# Tuning a minibinder against a DUF2316 protein

The target was a DUF2316 family protein from Gleimia hominis: MSINAKQCDATAHELQNLCNKLTVSPAWIATKLGYANEQYLHEVLAIAPSVNPAEVWRVRDFLCAVAAKEGVRVPAFSVLKSSMRSTAKMWFGNWEVPAVD

The starting design was an 89-residue minibinder: SLEKAAKKIVEEARVFAASKGASEHVKVNKAVKKALEKLLKYREKYKNSKEGRKIVKKYLYRLEKVGIDWYDKHGMEDLKNIFLLAFHQ

Modelled complex:
Amino acid sequence: MSINAKQCDATAHELQNLCNKLTVSPAWIATKLGYANEQYLHEVLAIAPSVNPAEVWRVRDFLCAVAAKEGVRVPAFSVLKSSMRSTAKMWFGNWEVPAVD
Amino acid sequence: SLEKAAKKIVEEARVFAASKGASEHVKVNKAVKKALEKLLKYREKYKNSKEGRKIVKKYLYRLEKVGIDWYDKHGMEDLKNIFLLAFHQ
Repeated sequence: MSINAKQCDATAHELQNLCNKLTVSPAWIATKLGYANEQYLHEVLAIAPSVNPAEVWRVRDFLCAVAAKEGVRVPAFSVLKSSMRSTAKMWFGNWEVPAVD
Repeated sequence: SLEKAAKKIVEEARVFAASKGASEHVKVNKAVKKALEKLLKYREKYKNSKEGRKIVKKYLYRLEKVGIDWYDKHGMEDLKNIFLLAFHQ
């Protein structure tokens, strides 16, 4: 087991909680992100080992954009902090966030 | 041997990181990332060997510790947390 398992569990819960607060459906979210199905979205939200961390950040940023449009308060992310985006891009490469509309 | 090569990769990253102060965290990140990429290539190359998988897993953990120790030494909790995602594989 990796030293980081607890950090990933906490982050996955933060993402799931945000997603659950939104009025848009997981099916809609997956479609906007270009995912073939909701199964892959759920794997990204859970930070499954097979998932590229760049996709985790992409989902995080998209959900935050949707939350802003819905007037939903975004949680204080313990790992995926906005200030760390540049560091994440250095580690995982760039990602493109689709428009909410 | 695989173990000798994996050990060298991790030790070179440890020595490099030890030579760098807090302001050089980008250089440390890049060095550890490069070491990780090398170990991941070995993970793929030896994926059908029980002994190979054991060795690569051992040195992946050791490399993760190099990074953790460096970030802890310099009080860089947020950078450490991003780093930990890279090793969640």

The site included target residues W57, M84, T87, M90, W91 and F92 in helices, and I3, N4, I47, V79 and K81 in loops. Binder helix 4 covered most of it, while helix 2 lay against target M90 and W91 and helix 3 reached the target's N-terminus.

All structures and binding outcomes here were computed, not measured. Each trial was compared with the baseline, the best design up to that point.

## Helix 4 and the loop before it

Trial 1 made G75→D, which, taken alone, was predicted to bind about as tightly as the baseline. Neither residue kept a steady contact with the target from this binder loop, probably explaining why the added charge mattered little. Glycine stayed.

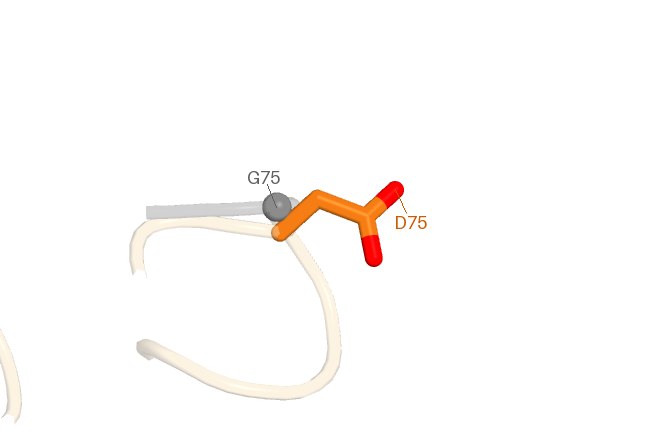
G75→D, with the old residue in gray and the new in orange; target residues, blue in close-ups, are too distant to appear here. Each close-up shows one of several predicted models, with close polar atoms joined by dashes; a bond that most other predictions lack is treated as absent in the text.

Trial 2, D78→L, was a large loss for predicted binding. Binder D78 had rested against target K81 and M84 and formed a salt bridge with that lysine. Leucine is similar in size but uncharged, and the variant could not be placed reliably, suggesting that the charge pair mattered.

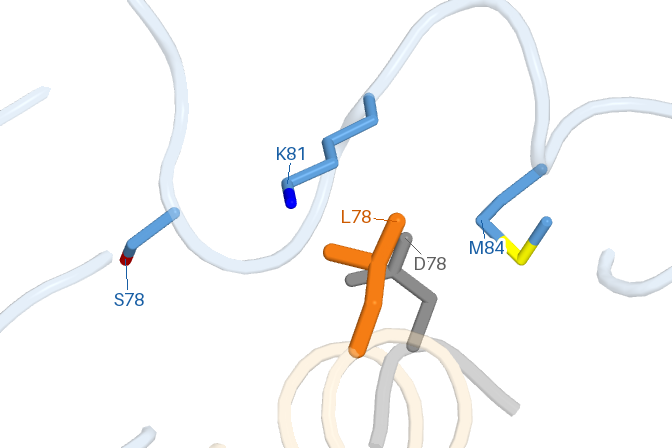
D78→L laid onto the baseline pose, with target S78, K81 and M84.

In trial 3 the mutation was I82→R, and the computed verdict was strongly destabilizing. Binder I82 had nestled among target W57, V79, M84, T87, A88 and F92. No dependable binding arrangement emerged with arginine, whose long, charged side chain probably suited this largely nonpolar hollow poorly.

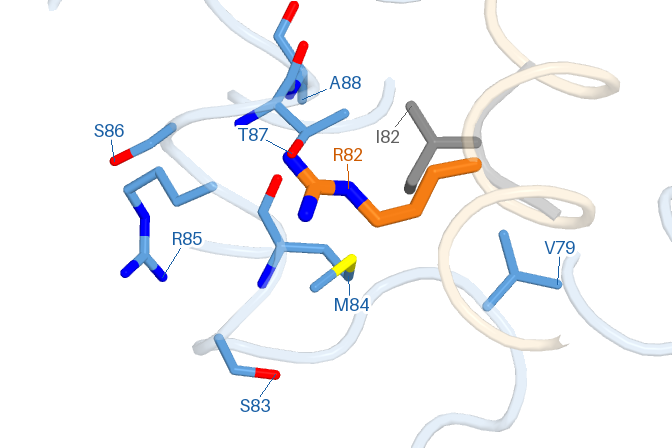
I82→R laid onto the baseline pose, with target residues including V79, M84, T87 and A88.

## Helices 2 and 4 around the target's aromatic residues

Carrying K33→S in trial 4, the binder was expected to attach far less firmly. From helix 2, K33 had hydrogen-bonded to the backbone of target M90 and leaned on W91. Serine, presumably too short, held neither contact. A new contact between binder L85 and target P53 did not compensate.

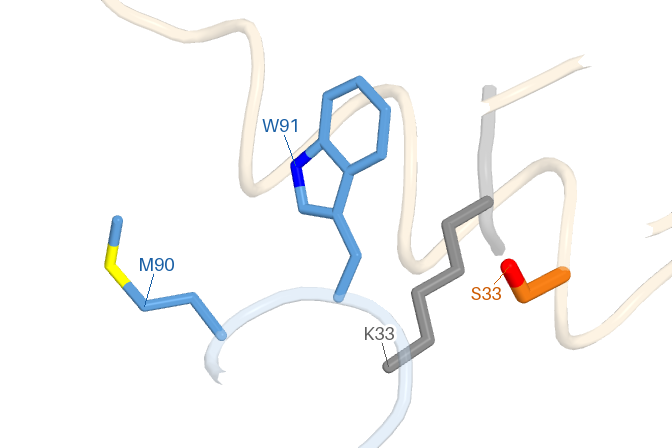
K33→S beside target M90 and W91.

Trial 5 made L85→F, which on its own was predicted to bind less tightly. Binder L85 had touched target V79 and F92. Phenylalanine kept F92 and reached target C8, I47, P53, V56 and L80, but left V79, while binder H88 stopped packing against target I47. The ring may have crowded its neighbors: touching more residues need not mean fitting better.

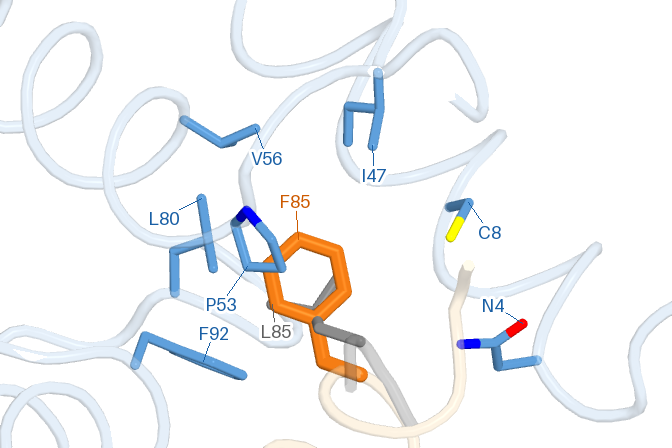
L85→F among target C8, I47, P53, V56, L80 and F92.

As I read the prediction, trial 6, D78→Y, was a large loss for binding. Tyrosine could not replace the salt bridge to target K81, and the binder's position became uncertain. An aromatic ring had fared as poorly as leucine, again pointing to the value of the negative charge.

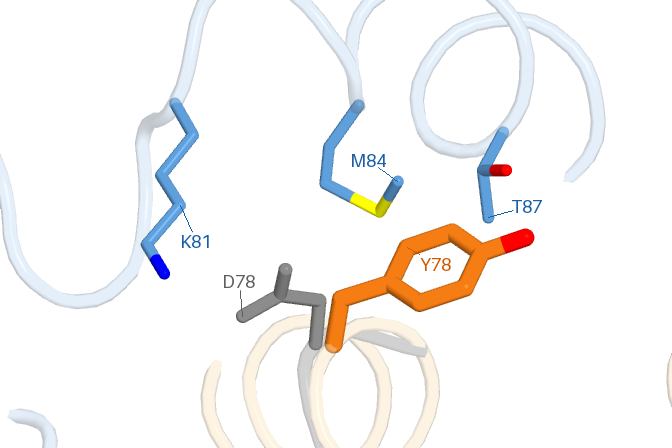
D78→Y laid onto the baseline pose, with target K81, M84 and T87.

Trial 7 combined K33→V + Y71→I + D78→Y, and the modelled effect on binding was strongly destabilizing. Binder Y71, on helix 3, had only grazed target W91, but the other mutations removed the side chains that bonded to target M90 and K81. No trustworthy pose resulted. D78→Y had been damaging alone, so this said little about its companions.

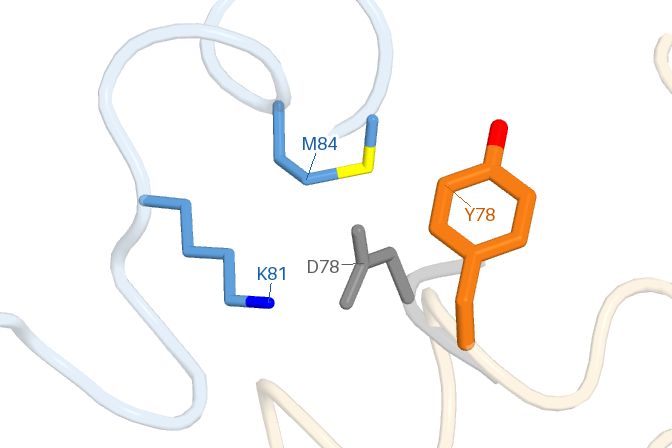
D78→Y from the combined variant, laid onto the baseline pose near target K81 and M84.

## Helix 3 and the target's N-terminus

With E64→A in trial 8, the binder was expected to attach about as firmly as before. Binder E64 had hydrogen-bonded to target S2 and packed against I3, which alanine merely brushed. Target I3 also lost binder I68 but gained binder L84. The hydrogen bond appeared dispensable, though removing it brought no advantage, and E64 stayed.

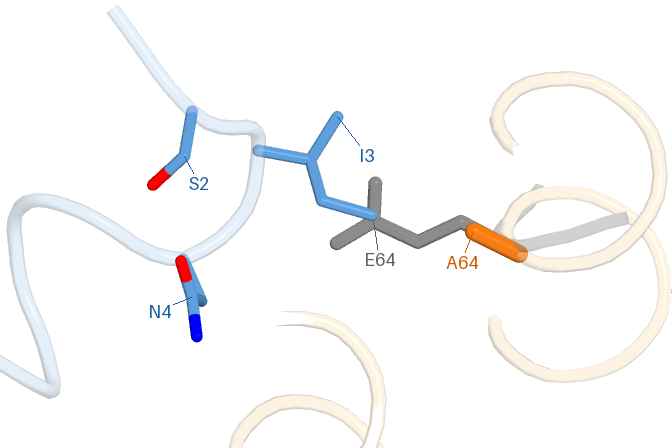
E64→A near target S2, I3 and N4.

## Along the face of helix 4

Taken alone, L85→V in trial 9 was predicted to bind far less tightly. Leucine had reached target V79 and F92, whereas the valine variant had no reliable placement. Valine is shorter and branches next to the backbone, so it may have both underfilled the space and suited the helix less well.

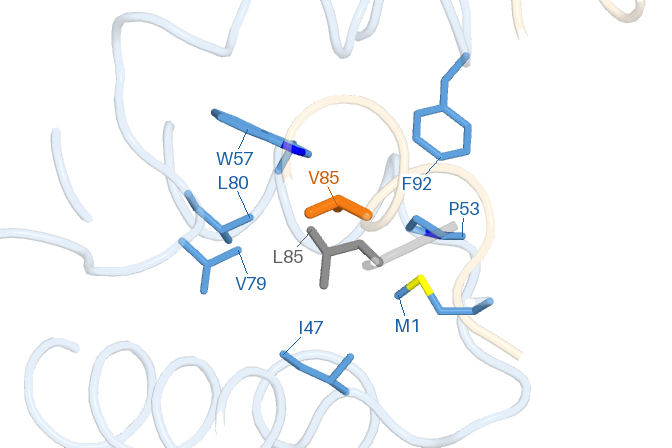
L85→V with target residues including P53, W57, V79, L80 and F92.

Trial 10, L79→E, was a gain for predicted binding and became the baseline. Binder L79 had lain against target T87, and glutamate lay against target M84 instead. Nearby, binder N81 gained a hydrogen bond to target Q7, and binder I82 reached target W91. Glutamate formed no salt bridge, so the benefit may have come from a subtle reseating of the helix.

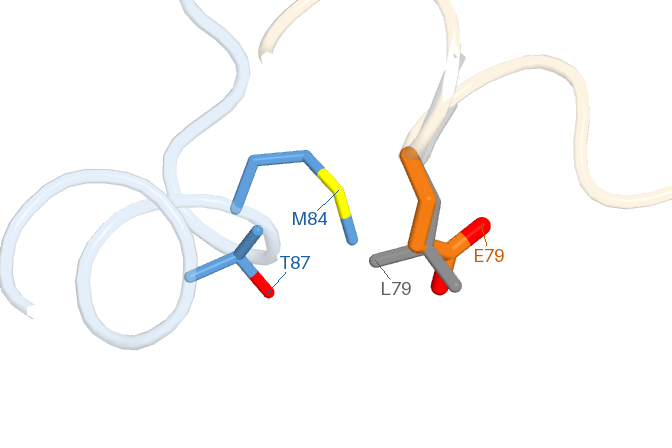
L79→E beside target M84 and T87.

For N81→T in trial 11, the computed verdict was strongly destabilizing. Threonine kept the contact with target V79 but lost the hydrogen bond to Q7. Despite new contacts elsewhere, binder V32 left target W91, binder K33 lost its bond to target M90, and binder D78 left target M84. Such widespread changes suggested that threonine's branching near the backbone disturbed the seating of helix 4.

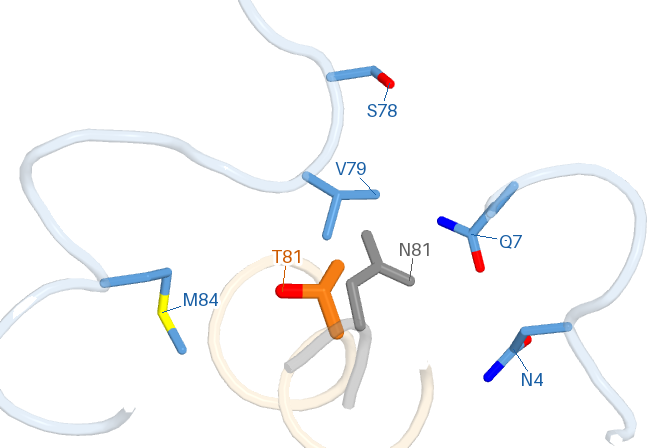
N81→T with target N4, Q7, S78, V79 and M84.

Carrying E77→I + E79→I + A86→L in trial 12, the binder was expected to hold far less firmly. Binder E77 had skimmed target Q7, E79 had met target M84, and A86 had sat against target W91 and F92. The variant could not be positioned with confidence. Crowding by leucine and loss of the favorable E79 were both plausible causes, but could not be separated.

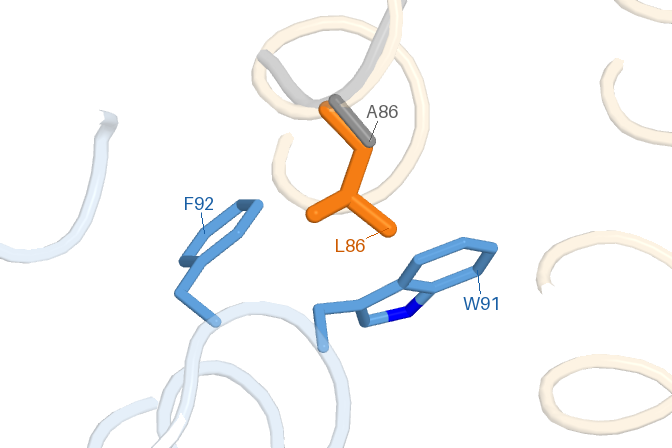
A86→L from the combined variant, laid onto the baseline pose by target W91 and F92.

By itself, L85→M in trial 13 was predicted to bind about as tightly as the baseline, so leucine stayed. Methionine retained target F92 and traded V79 for P53, V56 and L80. Its flexible, unbranched chain probably adapted to a space that suited neither bulky phenylalanine nor short valine.

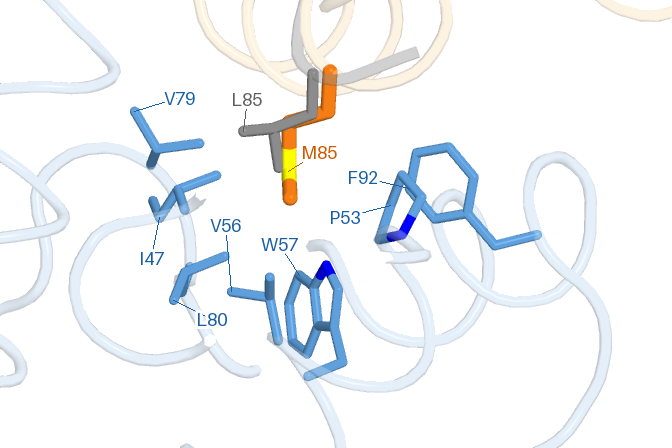
L85→M among target residues including P53, V56, V79, L80 and F92.

## Around target M90 and W91

I read trial 14, N29→I, as a non-event for predicted binding, and it was not kept. On binder helix 2, both side chains lay against target M90 and W91. Binder K33 and Y71 gained hydrogen bonds to target W91, and binder E79 reached target T87. However, binder I82 lost target W91 and binder H88 lost target P49, so the changes may have cancelled.

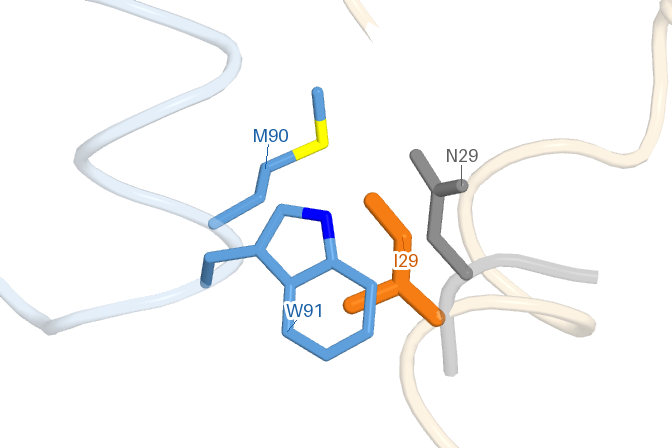
N29→I beside target M90 and W91.

Trial 15 combined K8→A + N29→L + K41→A, was computed to stabilize binding, and became the baseline. Binder positions 8 and 41 had no lasting target contact before or after, while L29 kept target M90 and W91. Binder V26 gained target M90 and binder L85 gained target P53, although binder N81 lost its bond to target Q7. Leucine may have matched this nonpolar patch, and both it and alanine favor helices, but no mutation could be credited alone.

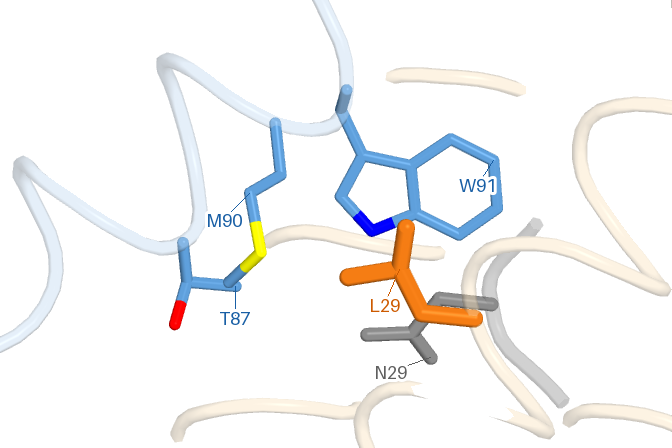
N29→L from the combined variant, with target T87, M90 and W91.

With F83→M in trial 16, the binder was expected to attach more firmly, and the mutation joined the baseline. Both side chains met target W91 from helix 4, while binder L85 shifted from target P53 to V79. Flexible methionine may have settled against the tryptophan more easily than a rigid ring, though the contacts alone did not explain the gain.

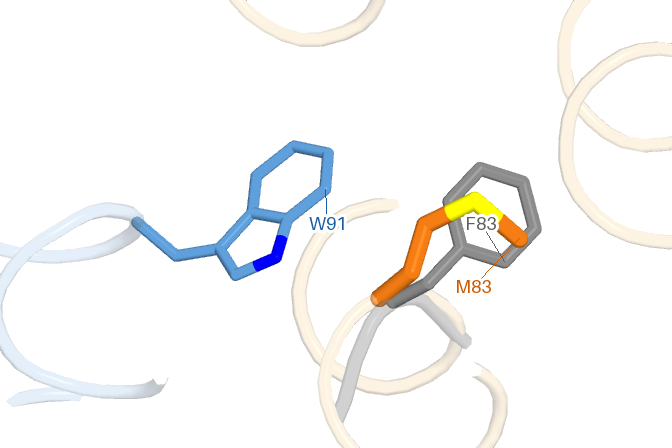
F83→M beside target W91.

## Helix 4 and its neighboring helices

Taken alone, N81→L in trial 17 was predicted to bind about as tightly as the baseline, and was not kept. Leucine retained target V79 and added packing against Q7. Binder Q89 gained target P53, while binder Y61 lost target I3. Since leucine's side chain cannot hydrogen-bond, threonine's earlier penalty more likely reflected shape than a missing bond.

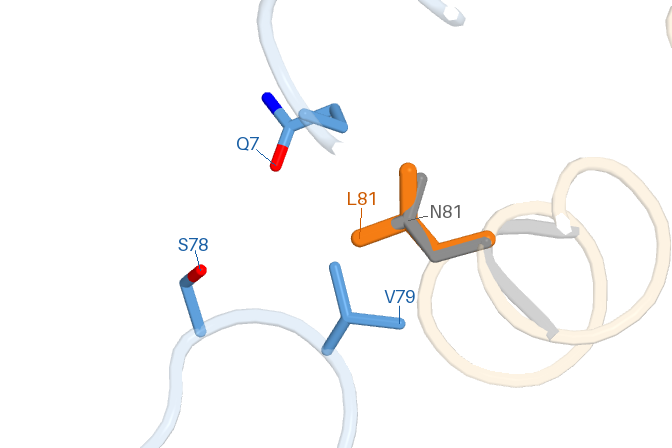
N81→L with target Q7, S78 and V79.

Trial 18, L29→Y + K33→R + Q89→D, was a large loss for modelled binding. Binder position 29 shifted from target M90 and W91 to W91 and F92. Arginine kept none of lysine's contacts despite sharing its charge, and binder position 89 stayed marginal. Binder V32 also lost target W91, and binder I82 lost target W57 and F92. The bulkier helix 2 residues may have displaced the central packing, though neither was tested alone.

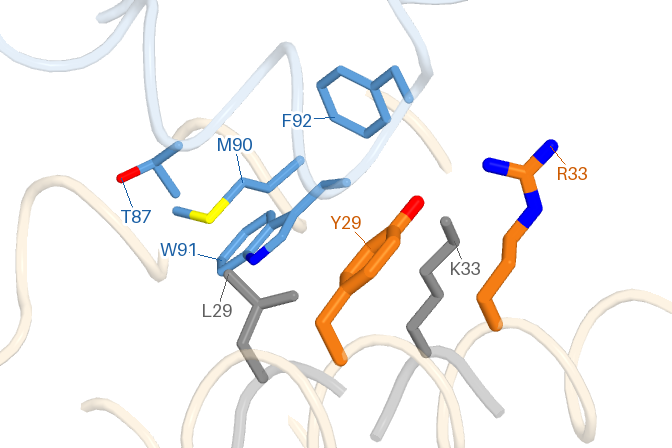
L29→Y + K33→R with target T87, M90, W91 and F92.

Trial 19 made L60→I + E64→L + A86→I, and the predicted verdict was strongly destabilizing. Binder position 60 remained without a steady target contact, position 64 lost target I3, and I86 still met target W91 and F92. Because E64→A had been tolerated, extra bulk at position 86 was a reasonable suspect, as in trial 12, but was never isolated.

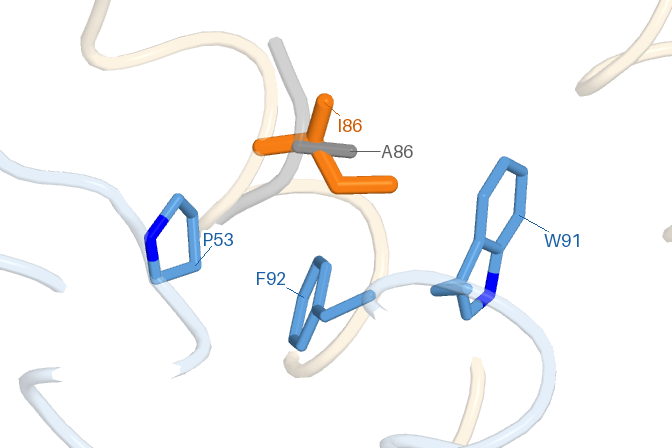
A86→I from the combined variant, with target P53, W91 and F92.

## The whole interface

The best design came from trial 16. It carried K8→A + N29→L + K41→A + L79→E + F83→M and was predicted to bind far better than the start.

Its sequence was: SLEKAAKAIVEEARVFAASKGASEHVKVLKAVKKALEKLLAYREKYKNSKEGRKIVKKYLYRLEKVGIDWYDKHGMEDEKNIMLLAFHQ

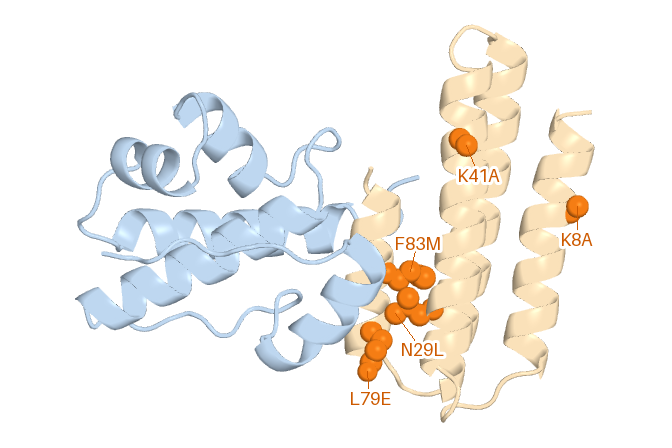
The final complex, with the target in pale blue, the binder in pale orange and side chains that differ from the start as orange spheres.

The predictions favored a nonpolar center on binder helix 4. I82 filled the hollow lined by target W57, V79, M84 and F92, while position 85 needed a medium-sized side chain, leucine or methionine. Against target W91, methionine was preferred to phenylalanine at binder position 83, with a small alanine retained at 86. On helix 2, V26, L29 and V32 covered the patch formed by target M90 and W91.

Around that center, the predictions favored particular charged residues: binder D78 to pair with target K81, binder K33 to reach the backbone of target M90, and glutamate over leucine at binder position 79. Binder positions 64 and 75 tolerated alanine and aspartate, respectively, and 81 accepted asparagine or leucine.

They argued against removing the binder's charge at 78, shortening K33, burying arginine at 82, or placing threonine at 81 and valine or phenylalanine at 85. More tentatively, since the evidence came from combined mutations, they disfavored larger residues at 86 and the pairing of tyrosine at 29 with arginine at 33.